Designing a nanobody against a polyhydroxyalkanoic acid system family protein

The target, a polyhydroxyalkanoic acid system family protein from Myxococcota: MKYSVKHGLADTSRVRLVVEKAYSAYEERLRDYRPSIDWTGDQQAKIGFTVMSQSVSAELEFDEQELRIDGKVPFLFRPFQGKIESVLGREMDKWLEKARNGEI

The starting nanobody: QVQLVESGGGLVQAGDSLRVSCAGSGFTGDDWLMGWFRQAPGKEREFVASISTDGSTAYADSVRGRFTISRDNAESMMYLQMNSLKPEDTAVYYCAALSLYALVYGPRGRHAYWGQGTQVTVSS

This is the structural model for those sequences.
Amino acid sequence: MKYSVKHGLADTSRVRLVVEKAYSAYEERLRDYRPSIDWTGDQQAKIGFTVMSQSVSAELEFDEQELRIDGKVPFLFRPFQGKIESVLGREMDKWLEKARNGEI
Amino acid sequence: QVQLVESGGGLVQAGDSLRVSCAGSGFTGDDWLMGWFRQAPGKEREFVASISTDGSTAYADSVRGRFTISRDNAESMMYLQMNSLKPEDTAVYYCAALSLYALVYGPRGRHAYWGQGTQVTVSS
């Protein structure tokens, strides 16, 4: 599963702030699924969950223009893959818009 | 509240067929992924098959070509047709359901559900 978007922010430190704020917001609601984020570089992170006894992971990275997510969806979730991508896109657009408007 | 109840398990001979069923209740207007898992004694619960509301499916490699998952959305039923059964298929079979929308947007809490399981035993 892959997602990318032009983030429209001034610099990568702003993008990192968006990712951190979004993660914090979802960490609380998804606590029972053991969410995690591991920053493997200033502009790269690995995000993980456990749902229905399956590990879900995604690699997130960004540069001056784009934010990109590459997720490994467990085989059991493949019938849901389009819905997962739609939800991800909608949520990322929401957070990026908040940042563009100065709300974060 | 979502509830899942399996039925149709039993004892069969290798090579036989068996159909297990899952009756669901409490589903609301969300789009639900349903599936079958199984657990043999002393082993971890493993994925068998899944199906979305629109009929898209996935199967574990160990059962592909032998098992068929289906669902009846009007009756809130899900089925697993198991053909060419092997002793290795012996396990408790669990029905499971997950709402992606509720997981992301719903109240904090459980949005993935399991049934109680039904025993399938395949003798040689």

The site combines hydrophobic target residues, including M52, L76, F77, P79 and F80, with a more polar stretch from E28 to Y33. All three binder CDRs and part of the framework meet the hydrophobic surface, and CDR3 also follows the polar stretch. Numbering is sequential along each chain.

All structures and binding effects here are computed, not measured. Each round mutates the working design, the best binder so far.

1. Problem: What happens when CDR3 changes H to Y at position 111 and A to D at position 112? Solution: The modelled interface improves, and both mutations are kept. Y111 retains a backbone hydrogen bond to target Y33. Where alanine made little contact, D112 packs against target Y33 and M52 and hydrogen-bonds to that tyrosine through backbone and side chain. Binder R110 also gains contacts with target D32 and Y33. Neither mutation can be credited alone.

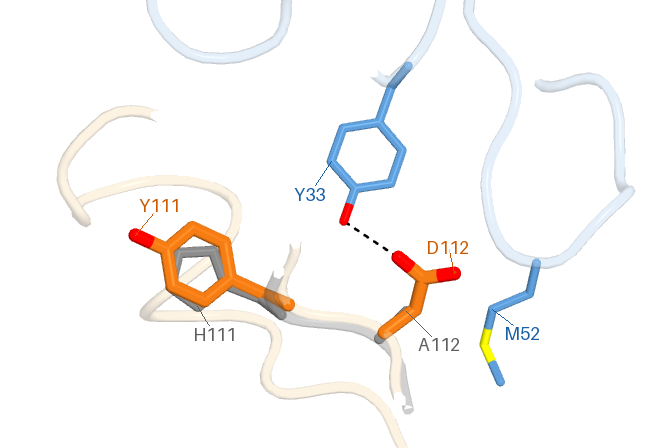
H to Y at 111 and A to D at 112 beside target Y33 and M52, with old side chains gray, new ones orange and target residues blue. Dashes in these pictures mark polar contacts in a single prediction; the description keeps to bonds found in a majority of the models.

2. Problem: What does Y to D at position 111 do? Solution: The variant ranks lower. D111 keeps the backbone bond to target Y33 and adds a side-chain bond, but binder R110 loses its new contacts and binder R108 stops packing against target R29. The acid may draw these arginines away from the target.

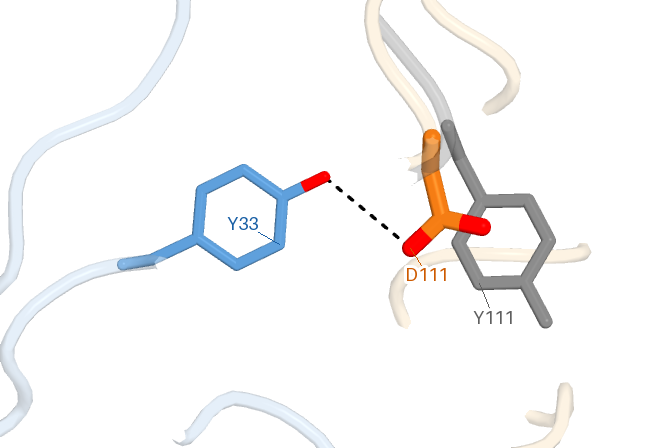
Y to D at 111, with target Y33.

3. Problem: How does L to G at position 100 in CDR3 fare? Solution: Predicted affinity decreases. Leucine rests against target F80, K83 and I84, whereas glycine only grazes F80. Binder Y105 also loses hold of target E91. Removing the side chain probably leaves a hydrophobic gap.

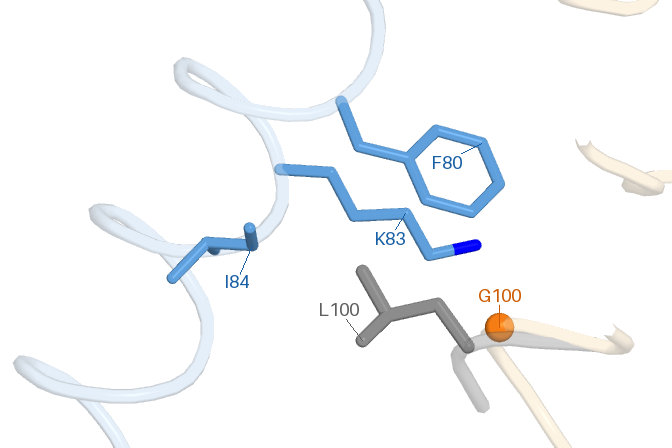
L to G at 100, with target F80, K83 and I84.

4. Problem: What follows from L to R at position 98 and Y to R at position 105, both in CDR3? Solution: The variant ranks far lower. L98 had packed against target V51, M52 and F77, and Y105 against target V87 and E91, hydrogen-bonding to the latter. The variant cannot be placed reliably, so its contacts are unknown. Burying a charge at 98 is one plausible cause.

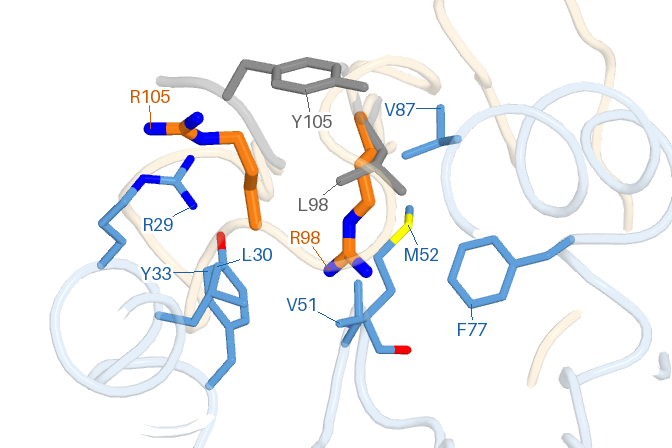
L to R at 98 and Y to R at 105, overlaid on the earlier pose, with target residues including V51, M52, F77 and V87.

5. Problem: What is the effect of R to P at position 108 in CDR3? Solution: Predicted affinity is about unchanged, and arginine stays. Proline gives up salt bridges to target E28 and D32 and most contact with target R29, but removes a positive charge near target R31. That relief, with new contacts from binder Y111, may offset the losses.

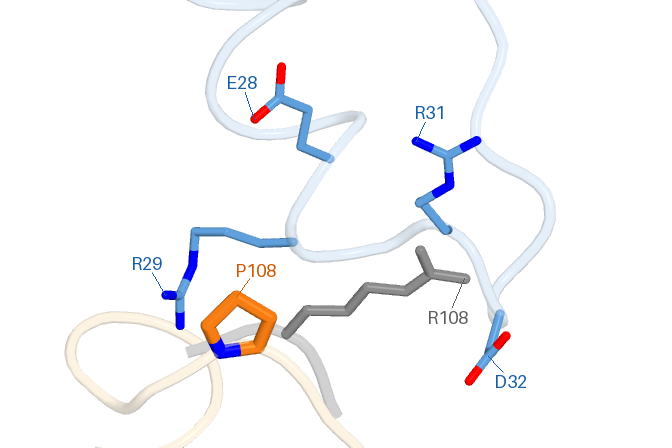
R to P at 108, with target E28, R29, R31 and D32.

6. Problem: What does A to G at position 102 in CDR3 do? Solution: It is predicted to strengthen binding and joins the working design. Alanine hardly reaches target R29, while the glycine backbone hydrogen-bonds to it. Having no side chain may let the loop turn more comfortably.

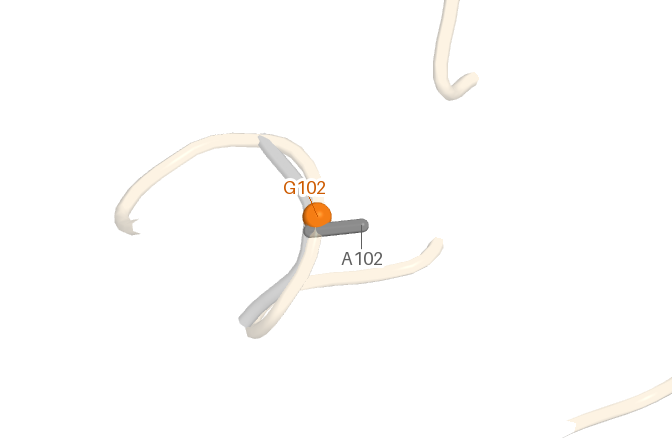
A to G at binder position 102.

7. Problem: How do W to S at position 32 in CDR1 and G to F at position 106 in CDR3 fare? Solution: The modelled interface deteriorates sharply. Either residue at 32 only brushes target F80, but F106 loses glycine's backbone bond to target R29. The ring may distort CDR3, though losing tryptophan could also unsettle the binder.

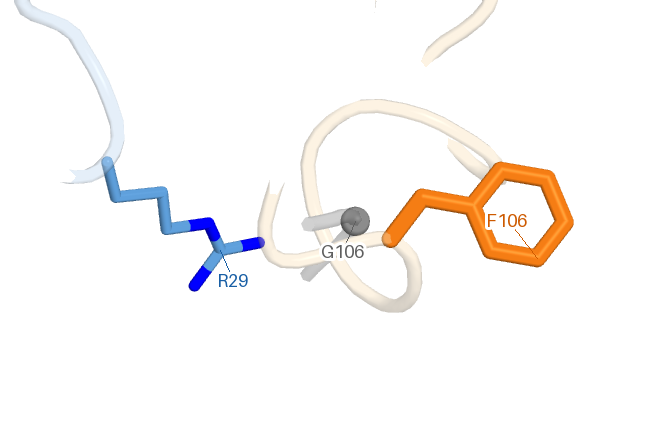
G to F at 106, with target R29.

8. Problem: What comes of V to L at position 104 and R to S at position 108, both in CDR3? Solution: Predicted affinity decreases. L104 still meets target R29 and V87 but no longer E91. S108 packs against target R29 without arginine's salt bridge to target D32. Since proline is tolerated at 108, that lost bridge is unlikely to be the whole explanation.

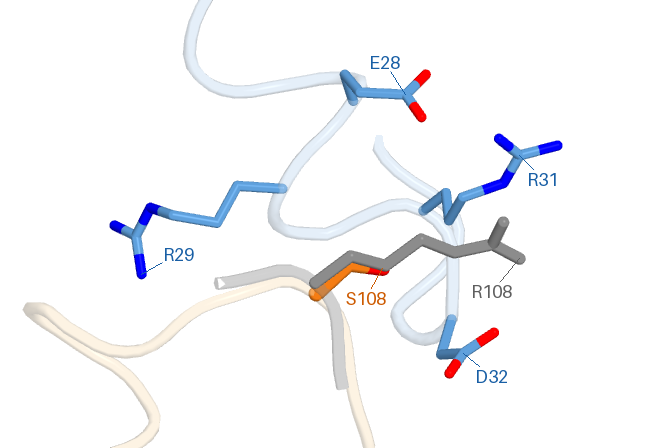
R to S at 108, with target E28, R29, R31 and D32.

9. Problem: What about Y to W at position 105 with G to Y at position 106? Solution: The pair is predicted to weaken binding greatly. W105 packs against target R90 and E91, which tyrosine only skims in the working design, and Y106 keeps the backbone bond to target R29. However, binder R108 and R110 both lose their bonds to target D32, suggesting that added bulk shifts the loop.

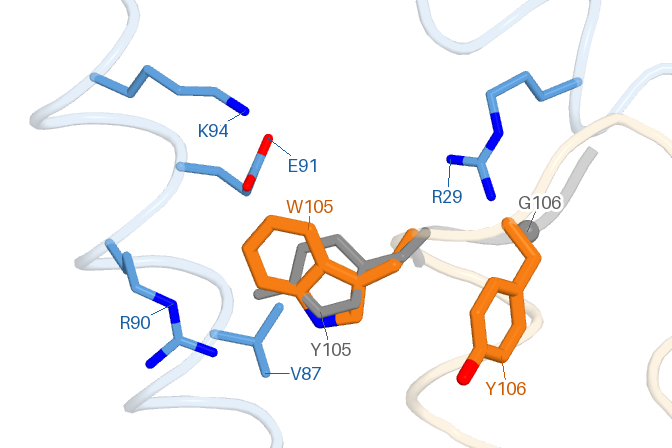
Y to W at 105 and G to Y at 106, with target R29, V87, R90, E91 and K94.

10. Problem: What does S to N at position 56 in CDR2 do? Solution: The variant ranks about level and is not adopted. Both small polar residues lie against target P79, so the amide appears to add little.

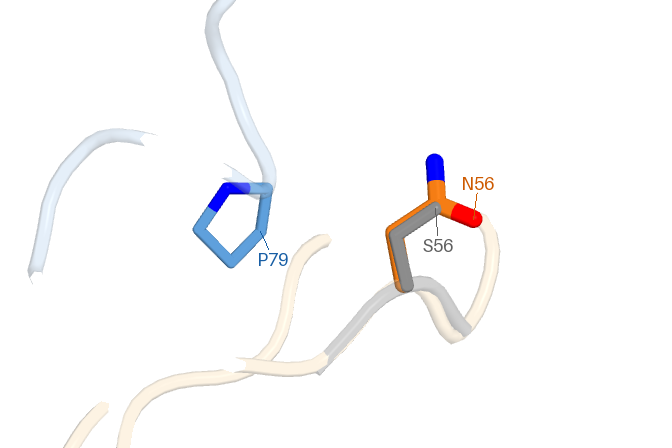
S to N at 56, with target P79.

11. Problem: What happens when CDR3 changes L to I at position 103 and D to K at position 112? Solution: Predicted affinity decreases steeply. L103 had packed against target L30 and Y33, and D112 had hydrogen-bonded to that tyrosine. No dependable arrangement emerges for the variant. Branching near the backbone at 103 or a longer, oppositely charged residue at 112 could be responsible.

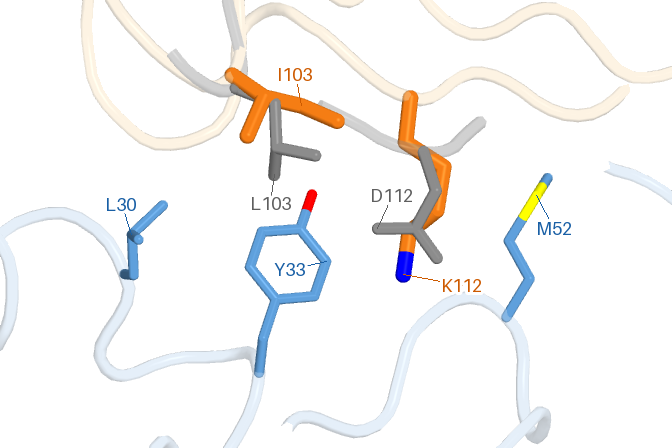
L to I at 103 and D to K at 112, with target L30, Y33 and M52.

12. Problem: How do D to I at position 31 in CDR1 and Y to F at position 59 in CDR2 fare? Solution: The ranking hardly moves, and neither is kept. I31 preserves packing against target K83 without the salt bridge, and position 59 remains at the fringe of target F75. The bridge seems dispensable, though new packing elsewhere may compensate.

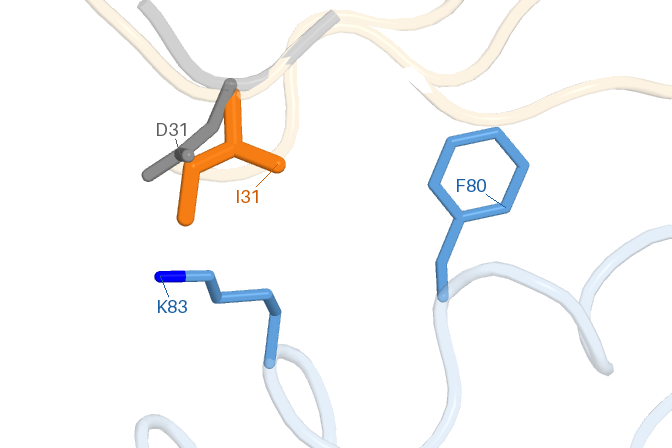
D to I at 31, with target F80 and K83.

13. Problem: What follows from S to A at position 50 in CDR2 and D to F at position 112? Solution: The modelled interface deteriorates markedly. A50 packs against target L76 but cannot hydrogen-bond to its backbone as serine does. F112 lies against target Y33 and M52 without aspartate's hydrogen bonds. Nonpolar contact seems a poor substitute at one or both positions.

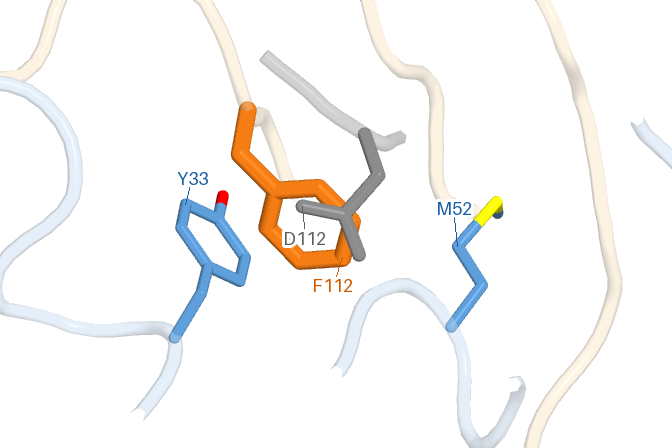
D to F at 112, with target Y33 and M52.

14. Problem: What is the effect of R to D at position 108? Solution: It is predicted to weaken binding. The salt bridge to target D32 and packing against target R29 and R31 disappear, and aspartate sits near the like charge of target E28. Repulsion could explain why it fares worse than neutral proline.

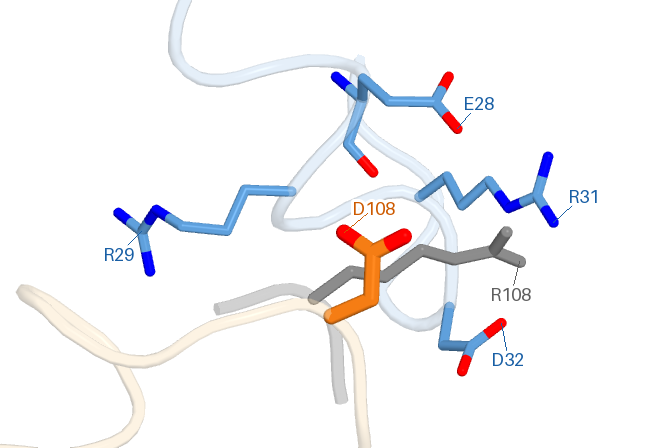
R to D at 108, with target E28, R29, R31 and D32.

15. Problem: What about T to F at position 57 in CDR2 with D to M at position 112? Solution: The variant ranks far lower. Its placement is too uncertain to assign contacts. T57 had scarcely met target P79, whereas D112 had a side-chain bond to target Y33 that methionine is ill suited to replace. That points toward 112 without clearing 57.

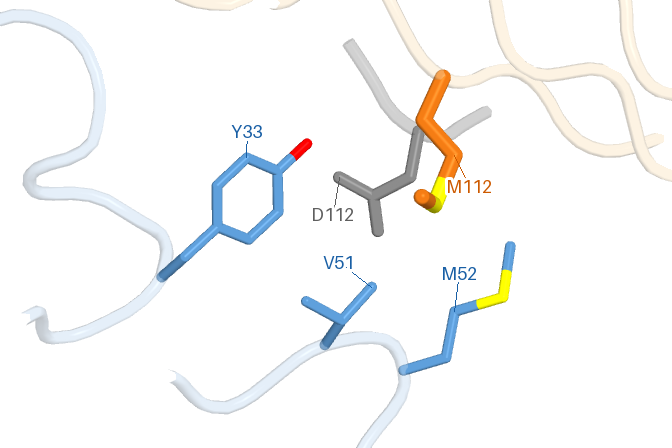
D to M at 112, with target Y33, V51 and M52.

16. Problem: What comes of L to F at position 33 in CDR1 and S to A at position 52 in CDR2? Solution: Predicted affinity stays similar, and the working design stands. F33 keeps target L76, F77 and F80 while trading P79 for M52. A52 keeps target P79 and adds F80. This hydrophobic surface apparently accepts more than one packing arrangement.

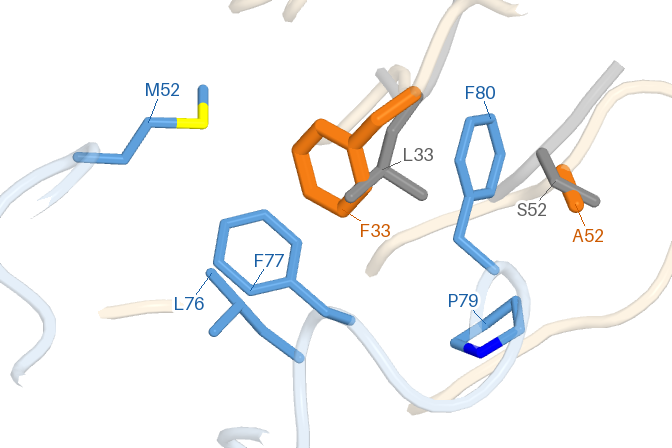
L to F at 33 and S to A at 52, with target M52, L76, F77, P79 and F80.

17. Problem: What does S to G at position 50 do? Solution: The modelled interface deteriorates. Serine's hydrogen bond to the target L76 backbone disappears, and glycine makes no lasting contact in its place. This single mutation suggests that the hydroxyl helps anchor CDR2, which also fits round 13.

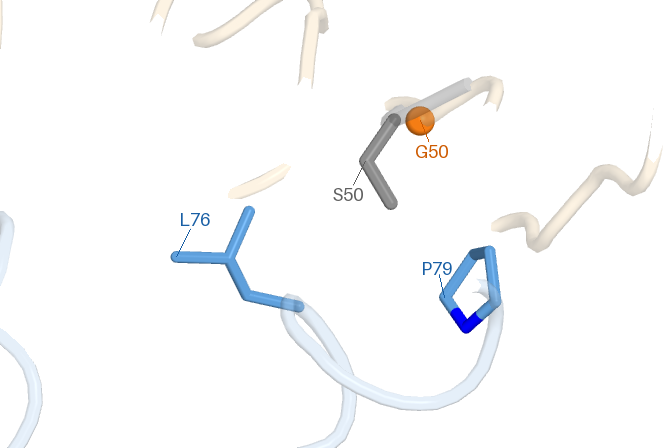
S to G at 50, with target L76 and P79.

18. Problem: How does G to S at position 106 fare? Solution: The variant ranks lower. The backbone bond to target R29 survives, but CDR3 contacts shift: binder Y111 and D112 gain some, while binder L98, L103 and R110 lose some. Even a small side chain may reshape the loop, consistent with rounds 7 and 9.

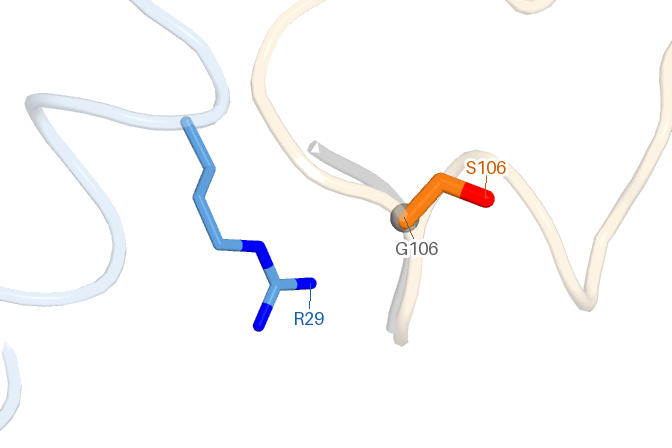
G to S at 106, with target R29.

19. Problem: What happens with G to S at position 102? Solution: Predicted affinity decreases sharply. Both residues make the backbone bond to target R29, so the contacts do not explain the result. Since alanine also ranks below glycine, the loop may need a shape that side chains hinder.

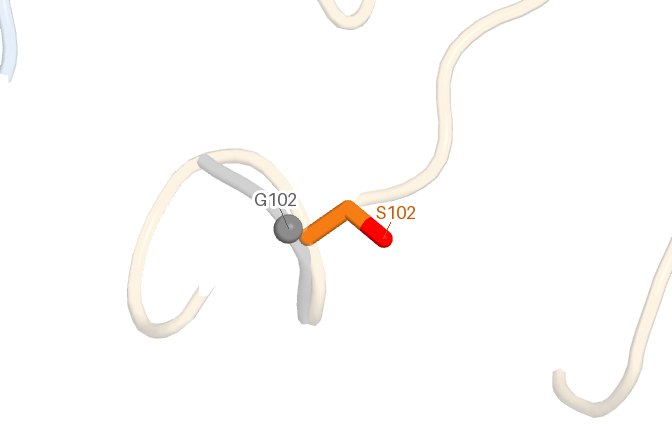
G to S at binder position 102.

The best design carries H to Y at position 111, A to D at position 112 and A to G at position 102. It ranks far higher than the start, and its interface is predicted with moderate confidence.

Its sequence: QVQLVESGGGLVQAGDSLRVSCAGSGFTGDDWLMGWFRQAPGKEREFVASISTDGSTAYADSVRGRFTISRDNAESMMYLQMNSLKPEDTAVYYCAALSLYGLVYGPRGRYDYWGQGTQVTVSS

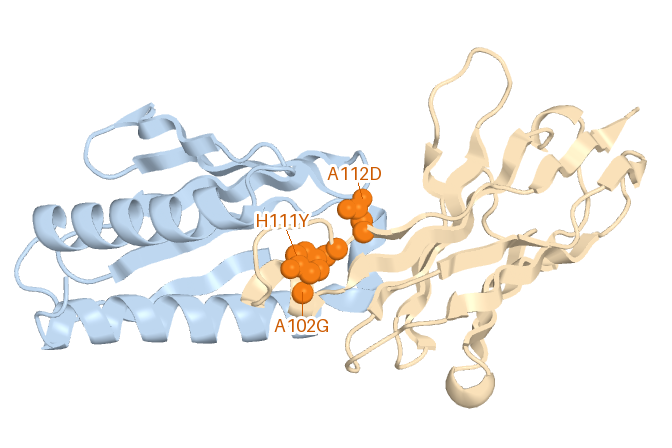
The whole final complex, with the target pale blue, the binder pale orange and side chains that differ from the start as orange spheres.

Against this target, the predictions favor nonpolar cover for the hydrophobic surface. Binder L100 supplies it at target F80 and I84, and binder L98 at target V51, M52 and F77. Binder position 33 takes leucine, or phenylalanine when paired with A52, while the unvaried framework residues F37, F47 and W114 add packing. Serine is preferred at binder position 50, where it bonds to the target L76 backbone.

Along the polar stretch, the predictions favor glycine at binder positions 102 and 106, with the backbone of these and of L103 and V104 holding target R29. The binder pair Y111 and D112 is preferred against target Y33. Binder positions 31, 56, 59 and 108 allow some variation.

The predictions disfavor side chains at binder positions 102 and 106, glycine at 50 or 100, and aspartate at 108 or 111. Arginine at 98 and large or positive residues at 112 also look risky, though that evidence comes only from paired mutations.